Scientist: The target is Coenzyme PQQ synthesis D from Actinomycetes, possibly just one domain of it: MAYDGTLHLVDSVHLQPEDDGGALVVDDRTLSVAHVNKAAHVVLNALREPRTREELAAILADAAHCASAEAVAPVDRLVVRLTDYGWVEPDPA

The starting binder is a nanobody, numbered sequentially along its chain: QVQLQESGGGLVQPGGSLRLSCAASGFTIGLYFLRWYRQAPGEEREFVAFISRKSNFTNYADSVKGRFTISRDNGKNTLYLQMNSLKPEDTAVYFCVAQKTGSSASWGQGTQVTVSS

Folding the sequences together gives this model.
Amino acid sequence: MAYDGTLHLVDSVHLQPEDDGGALVVDDRTLSVAHVNKAAHVVLNALREPRTREELAAILADAAHCASAEAVAPVDRLVVRLTDYGWVEPDPA
Amino acid sequence: QVQLQESGGGLVQPGGSLRLSCAASGFTIGLYFLRWYRQAPGEEREFVAFISRKSNFTNYADSVKGRFTISRDNGKNTLYLQMNSLKPEDTAVYFCVAQKTGSSASWGQGTQVTVSS
């Protein structure tokens, strides 16, 4: 994959782990709460640090015990949704 | 001003080892997330390894897991990559990368690693 910059978790967003491996996503700015599955939790937790999509694919693949190539499409789809929710934003180029 | 200088590259036979260093100047690496990337001729830059600010979390590309180890010495302001069991496929220019959340990444100029029999 080409280097396409990094993303990070918005600072008002917090994660509360759940027993099923997922999490509650709490946004202090909107006072909203949502539940996410294990894959989304893994990606959001990794984004406490600035990460590229390639790095997120490697991290998700490790958690899912699969090859990184298999996680690329899931990561791309997740990043679109998580950004649309306002939970994730890009770092400057 | 963030400046990064890689060293330790060279020519090595398959199965050999190299240790890359990245000396930082103009800033303190302890506040930064650090990475190694590499680029083979005609290819895009490829992620190799990541290390957190406290060195308590690392991750690696599939292709280097178990063979490469990223580390940092904040006292010497230096990032390292220990490369073992080298393969011809590891031939590339290796770059160190430093970044803070909310900022663009700073890249070194790279060091050449060539693995050839």

Where does it sit?

Colleague: On a largely polar surface made of the target's N-terminal stretch, the loop from E49 to T52, the helix carrying E54 and E55, and the C-terminal tail. The binder's CDR1 and CDR2 face the loop, CDR3 lies by the two termini, and framework residues reach the helix and the target's Y3. Nothing here was made or tested, so every structure and binding effect is a prediction. Each trial is compared with the best design so far, the template.

Scientist: What happens when the binder takes R35L in CDR1 and T101A in CDR3?

Colleague: Predicted binding is greatly reduced, and the variant has no reliable placement. R35 forms a salt bridge with the target's E55 and a hydrogen bond to its P50 backbone, neither of which leucine's side chain can supply. T101 rests against the target's H8, and alanine offers less surface. Either loss could matter.

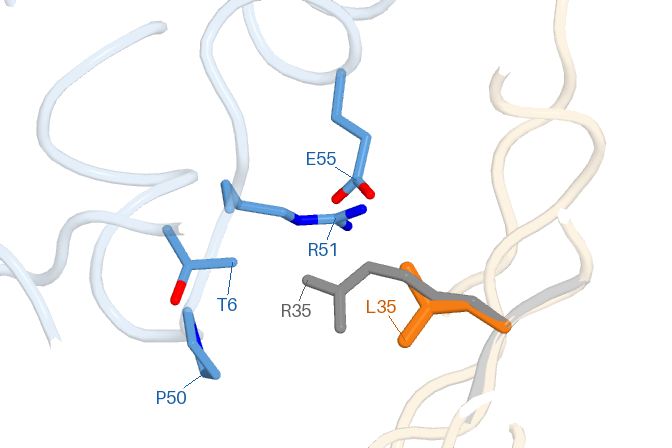
R35L laid onto the template's pose near target P50 and E55, with the old side chain gray, the new one orange and target residues blue. Throughout, dashed lines are the polar contacts of just the one model drawn; the discussion ignores those that don't recur across predictions.

Scientist: And R35L paired with F50L in CDR2?

Colleague: Again predicted binding is sharply reduced, with no convincing pose. Besides the arginine's polar contacts, this removes an aromatic ring that lies against the target's E49 and R51. R35L is common to both trials, which makes it a suspect, though it is not tested alone.

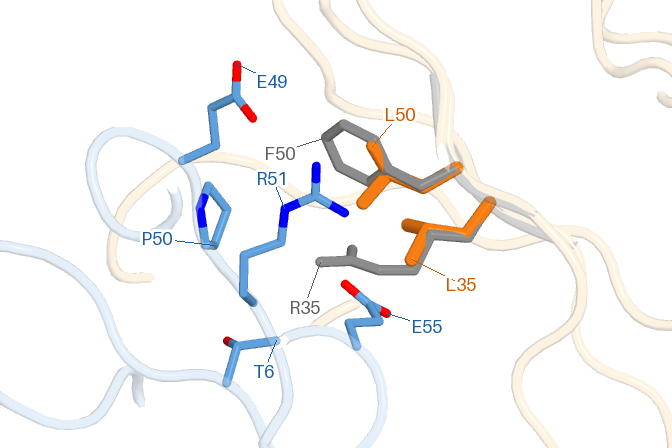
F50L and R35L laid onto the template's pose, with target E49, P50, R51 and E55.

Scientist: What about F33V in CDR1 with Q99K in CDR3?

Colleague: Predicted binding is greatly improved, and this becomes the template. Valine covers the target's E49 and P50 as phenylalanine did, with less bulk. Lysine gives up glutamine's hydrogen bond to the target's T6, but still touches T6 and P50, reaches D91 and hydrogen-bonds to the P92 backbone.

The neighbors adjust too. The binder's R53 gains a salt bridge with the target's E49, its F50 trades contact with E49 for E55, and its Y37 loses a hydrogen bond to E55. A smaller residue at 33 may let R53 approach, while lysine suits the acidic tail, but the credit belongs to the pair.

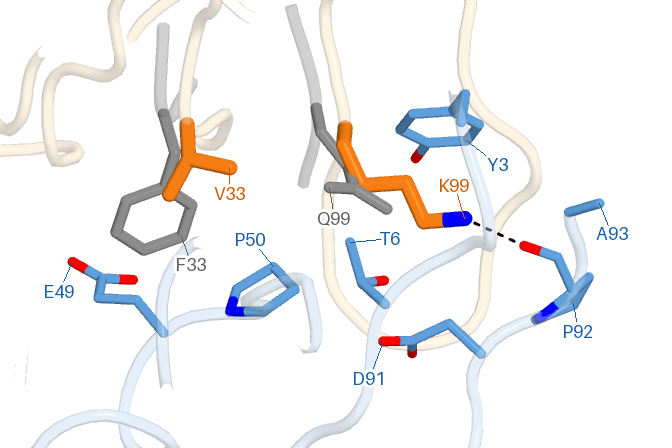
Q99K and F33V with target T6, E49, P50, D91 and P92.

Scientist: How do T101Q and A105P, both in CDR3, fare?

Colleague: They leave predicted binding much reduced. Glutamine keeps the contact with the target's H8 and even adds a hydrogen bond to D11. Proline still touches the target's Y3, but it has no backbone NH, and alanine's backbone hydrogen bond with the target's A93 disappears. So does the bond from the binder's K99 to the target's P92. Loosening the tail plausibly outweighs the new contact.

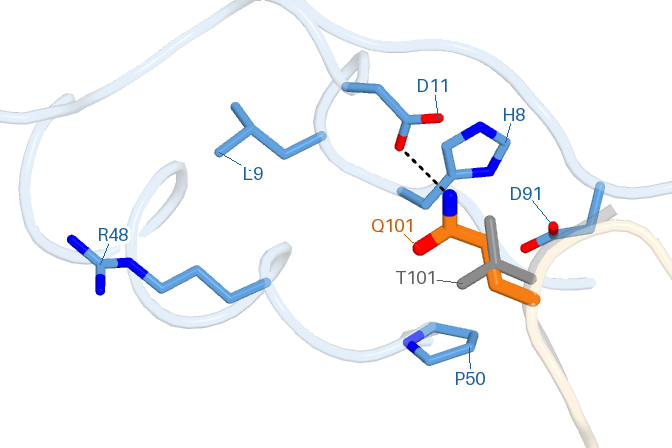
T101Q with target H8, D11, P50 and D91.

Scientist: What does S52D do on its own in CDR2?

Colleague: It brings a large reduction in predicted binding. Serine only grazes the target's E49, whereas aspartate puts a negative charge close to that glutamate. Repulsion is a likely contributor, and the extra bulk may be another.

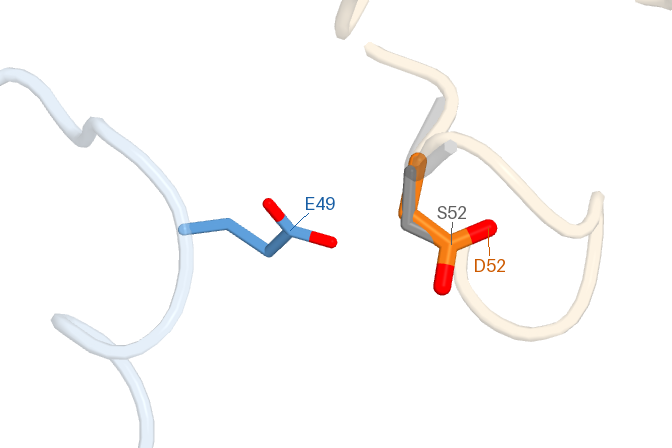
S52D beside target E49.

Scientist: Suppose the binder takes V33D and K99T.

Colleague: Predicted binding is heavily reduced, and no dependable pose emerges. Aspartate would replace valine's nonpolar contact with the target's E49 and P50 with an acid next to an acid. Threonine is uncharged and probably too short to reach the target's D91 and P92 as lysine does.

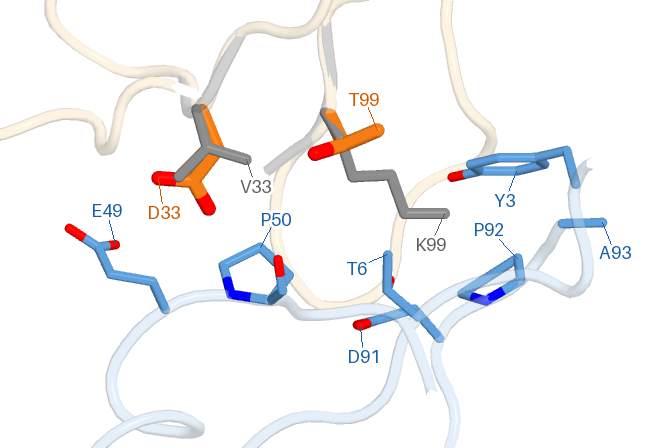
K99T and V33D laid onto the template's pose, with target E49, P50, D91 and P92.

Scientist: And S52R with S104Y in CDR3?

Colleague: That pair also leaves predicted binding far reduced, with the placement uncertain. The two serines brush the target, S52 at E49 and S104 at P92 and A93. Arginine might seem a natural partner for E49, but both replacements are much larger than serine, and either may fail to fit.

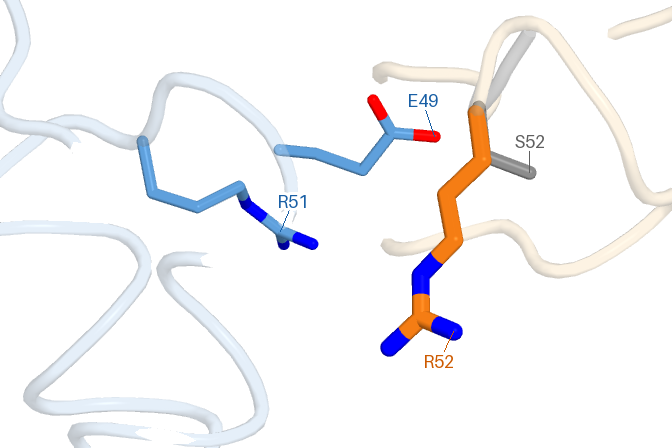
S52R laid onto the template's pose, near target E49 and R51.

Scientist: What comes of T101V and G102R in CDR3?

Colleague: Predicted binding is improved, and both are carried into the template. Valine is about threonine's size with a methyl in place of the hydroxyl, and it touches the target's P50 as well as H8. Arginine keeps glycine's backbone hydrogen bond to the target's D91, while its side chain lies against H8 and forms a salt bridge with D11. Both add contacts without sacrificing the old ones, though their shares cannot be separated.

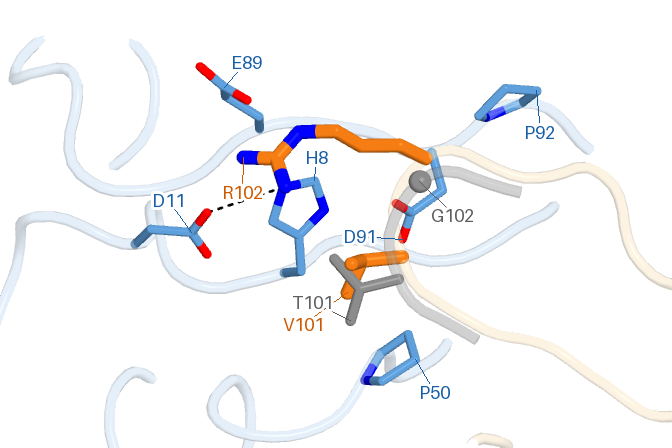
G102R and T101V with target H8, D11, P50 and D91.

Scientist: How about S52N with A105W?

Colleague: Predicted binding is strongly reduced, and the binder finds no clear position. In this template S52 sits against the target's E49, while A105 touches its Y3 and pairs backbone to backbone with A93. Asparagine is neutral, so repulsion cannot be the reason here. Crowding at either site could be, especially with a side chain as large as tryptophan.

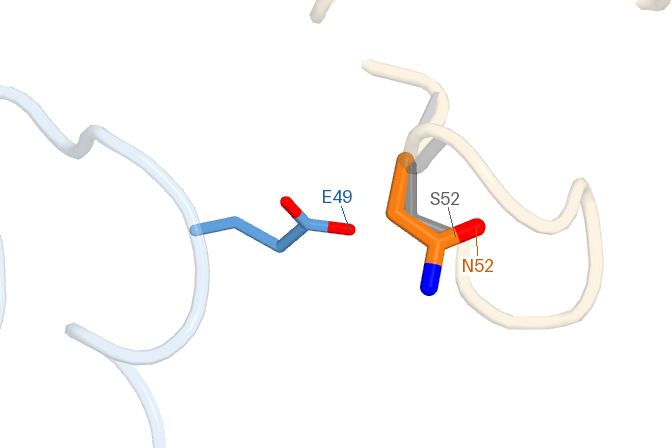
S52N laid onto the template's pose, beside target E49.

Scientist: What if R35Y is combined with F50D?

Colleague: The reduction in predicted binding is large, with no trustworthy pose. Tyrosine can donate a hydrogen bond but cannot replace arginine's salt bridge to the target's E55. Aspartate removes the ring resting on the target's R51, and although it might pair with that arginine, E49 and E55 are close by.

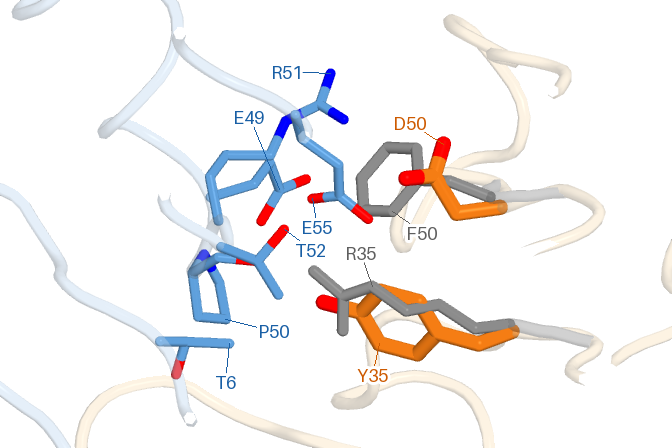
R35Y and F50D laid onto the template's pose, with target E49, P50, R51 and E55.

Scientist: What about R53K in CDR2 and K99R, which both keep their charge?

Colleague: Predicted binding is greatly reduced. Lysine at 53 retains the backbone hydrogen bond and packing with the target's E49, but loses the salt bridge. Arginine at 99 gains a salt bridge with the target's D4 and a hydrogen bond to T6, while leaving D91. The binder's S104 picks up a bond to the target's A93 backbone, but its A105 lets go of Y3 and A93, and its S52 of E49. Equal charge does not guarantee equal geometry, and the new contacts apparently fail to compensate.

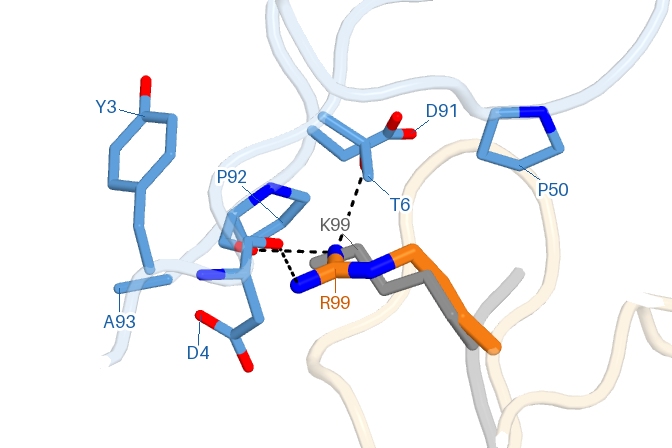
K99R with target D4, T6, P50, D91 and P92.

Scientist: And K100E alone, in CDR3?

Colleague: Predicted binding is severely reduced, and the pose is unresolved. K100 has only a glancing contact with the target's P50, so direct contacts don't explain this. Reversing a charge near an acidic surface may be costly, or the lysine may help shape the loop.

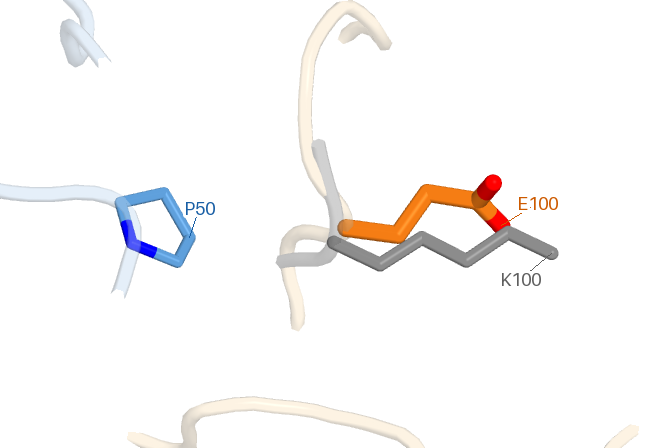
K100E laid onto the template's pose, near target P50.

Scientist: How does R35P do with S103D in CDR3?

Colleague: Predicted binding is much reduced, again without a reliable placement. Proline removes arginine's links to the target's P50 and E55 and may distort the binder's backbone. S103 hardly meets the target's P92, but aspartate there could bring unwelcome negative charge toward the acidic tail.

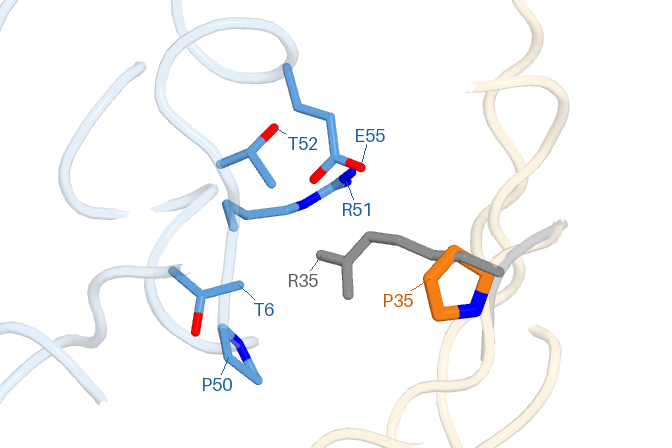
R35P laid onto the template's pose, with target P50, R51 and E55.

Scientist: What does the single replacement N59T in CDR2 give?

Colleague: Improved predicted binding, so it joins the template. Threonine hydrogen-bonds to the target's R51 just as asparagine does, and the gains appear in the framework. The binder's F47 settles against the target's E54, the binder's D62 hydrogen-bonds to the target's S68, and the binder's K65 forms a salt bridge with the target's D62. All of these are present in the starting design and are recovered here. Threonine's branched side chain favors strands, so it may steady this edge of the binder.

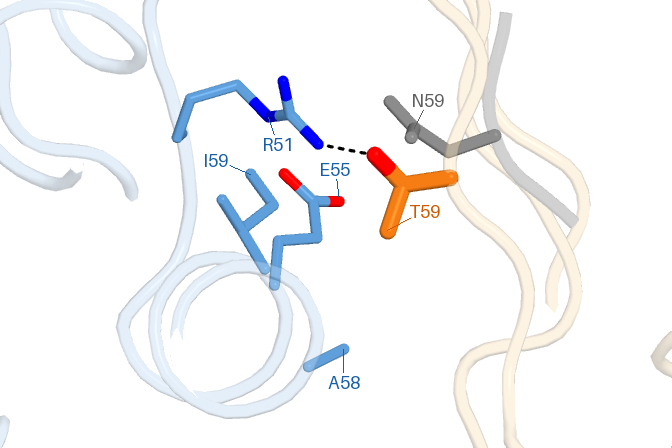
N59T with target R51, E55, A58 and I59.

Scientist: And R102S together with S104I?

Colleague: Predicted binding is reduced by a wide margin. Serine preserves the backbone hydrogen bond to the target's D91 but drops the salt bridge with D11. Isoleucine turns a light touch on the target's tail into packing against A93. The lost charge pair is the more visible explanation, though isoleucine could also contribute.

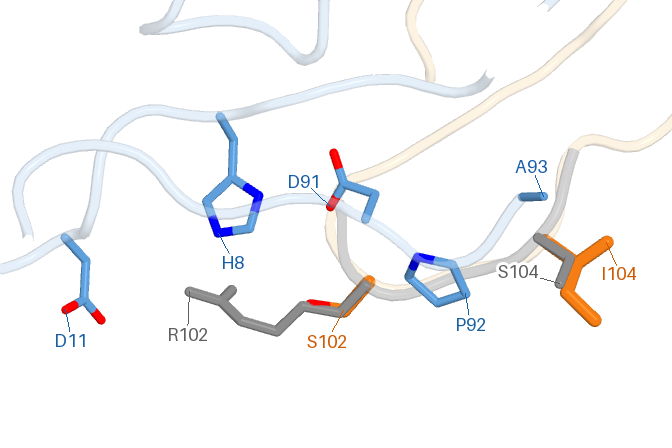
R102S and S104I with target D11, D91, P92 and A93.

Scientist: What happens with F50E and S104T?

Colleague: A large reduction in predicted binding, and no settled pose. F50 now lies against the target's R51 and E55, so glutamate would remove that flat surface and put a like charge near E55. Threonine is a milder change at a spot that only skims the target's P92 and A93, but it cannot be cleared.

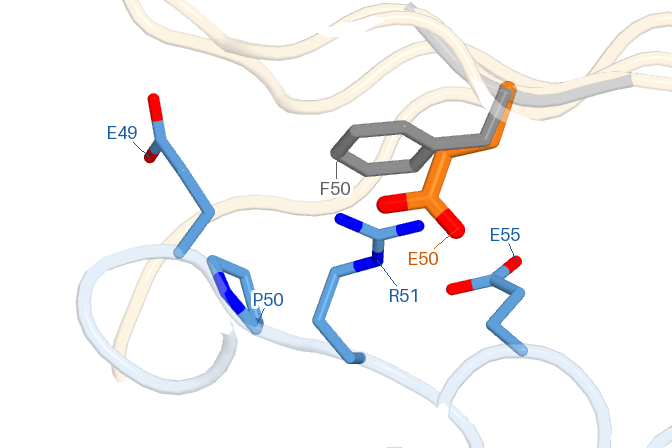
F50E laid onto the template's pose, with target E49, R51 and E55.

Scientist: And if S104T comes with R53N?

Colleague: Predicted binding is sharply reduced. R53 holds the target's E49 through a backbone hydrogen bond, packing and a salt bridge. Asparagine scarcely reaches it, and the binder's S52 loses contact with it too. Threonine fits more closely against the target's P92 and A93, so the weakened hold on E49 seems the likelier cause.

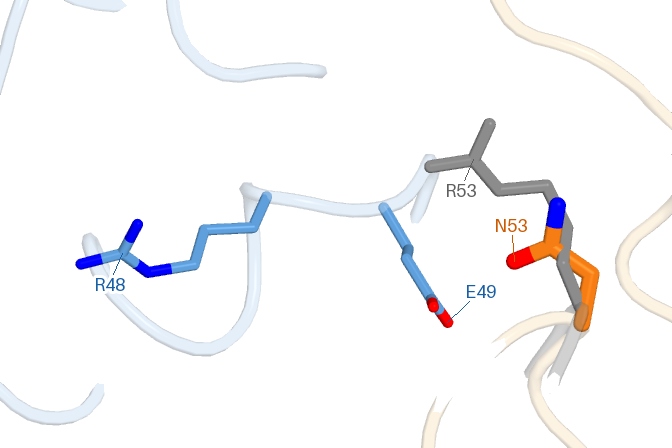
R53N beside target R48 and E49.

Scientist: What about R35E with K100Y?

Colleague: Predicted binding is far reduced, with no credible placement. R35 sits near the target's R51, a like charge, so an acid might look attractive. But glutamate would face the target's E55 and forfeit the hydrogen bond to the P50 backbone. Tyrosine at 100 also removes a positive charge and puts a ring where lysine only brushes the target's P50.

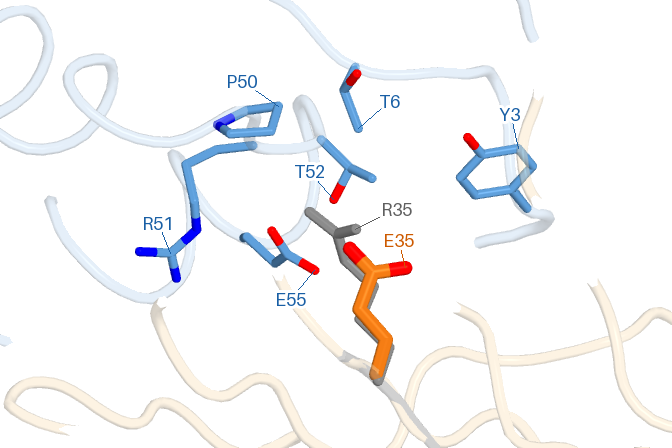
R35E laid onto the template's pose, with target P50, R51 and E55.

Scientist: And V33S with R35W?

Colleague: Here too predicted binding is greatly reduced and the pose is uncertain. Serine offers less nonpolar surface to the target's E49 and P50 than valine does. Tryptophan is bulky and uncharged, so it cannot reproduce arginine's salt bridge with the target's E55.

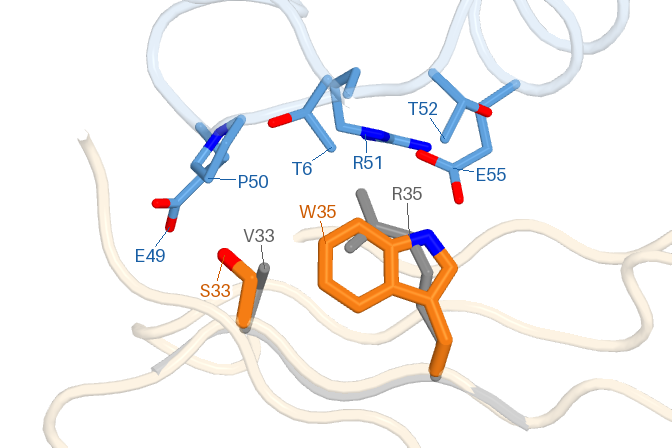
R35W and V33S laid onto the template's pose, with target E49, P50, R51 and E55.

Scientist: Which design comes out best overall?

Colleague: The one carrying F33V, N59T, Q99K, T101V and G102R. Its interface is modelled with confidence, and its predicted binding is greatly improved over the start. Its sequence is: QVQLQESGGGLVQPGGSLRLSCAASGFTIGLYVLRWYRQAPGEEREFVAFISRKSNFTTYADSVKGRFTISRDNGKNTLYLQMNSLKPEDTAVYFCVAKKVRSSASWGQGTQVTVSS

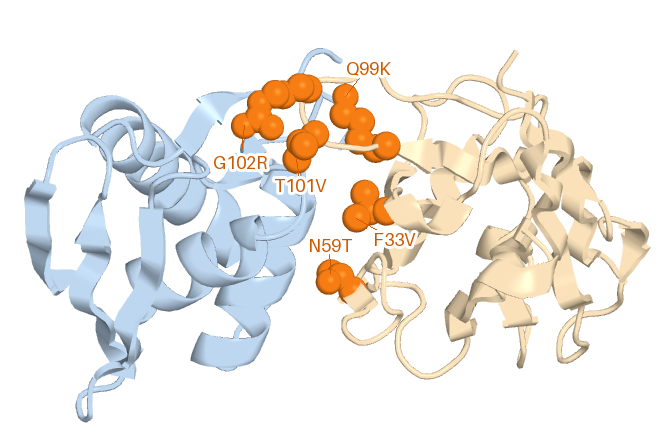
The whole final complex, with the target pale blue, the binder pale orange and side chains that differ from the start as orange spheres.

Scientist: So what does this target want from a binder?

Colleague: The predictions favor positive side chains that can reach its acids: the binder's R35 to the target's E55, R53 to E49, R102 to D11, and K99 toward D91 and the P92 backbone. Between those anchors, they favor compact nonpolar residues, with the binder's V33 and V101 against the target's P50, and the ring of F50 against R51 and E55.

They also favor threonine at binder position 59 to hydrogen-bond with the target's R51, and a small A105 whose backbone pairs with the target's A93. The framework completes the interface, with Y37 and W107 on the target's Y3, F47 on its E54 and E55, and D62 and K65 at its S68 and D62.

As for what to avoid, the predictions weigh against new acids in the binder, most clearly at 52 and 100, where each is tried alone. Every variant that replaces R35, F50, S52, R53, S104 or A105 has reduced predicted binding, although most carry a second replacement, so individual blame is uncertain. Overall, they favor adding contacts while keeping the existing salt bridges and backbone hydrogen bonds intact.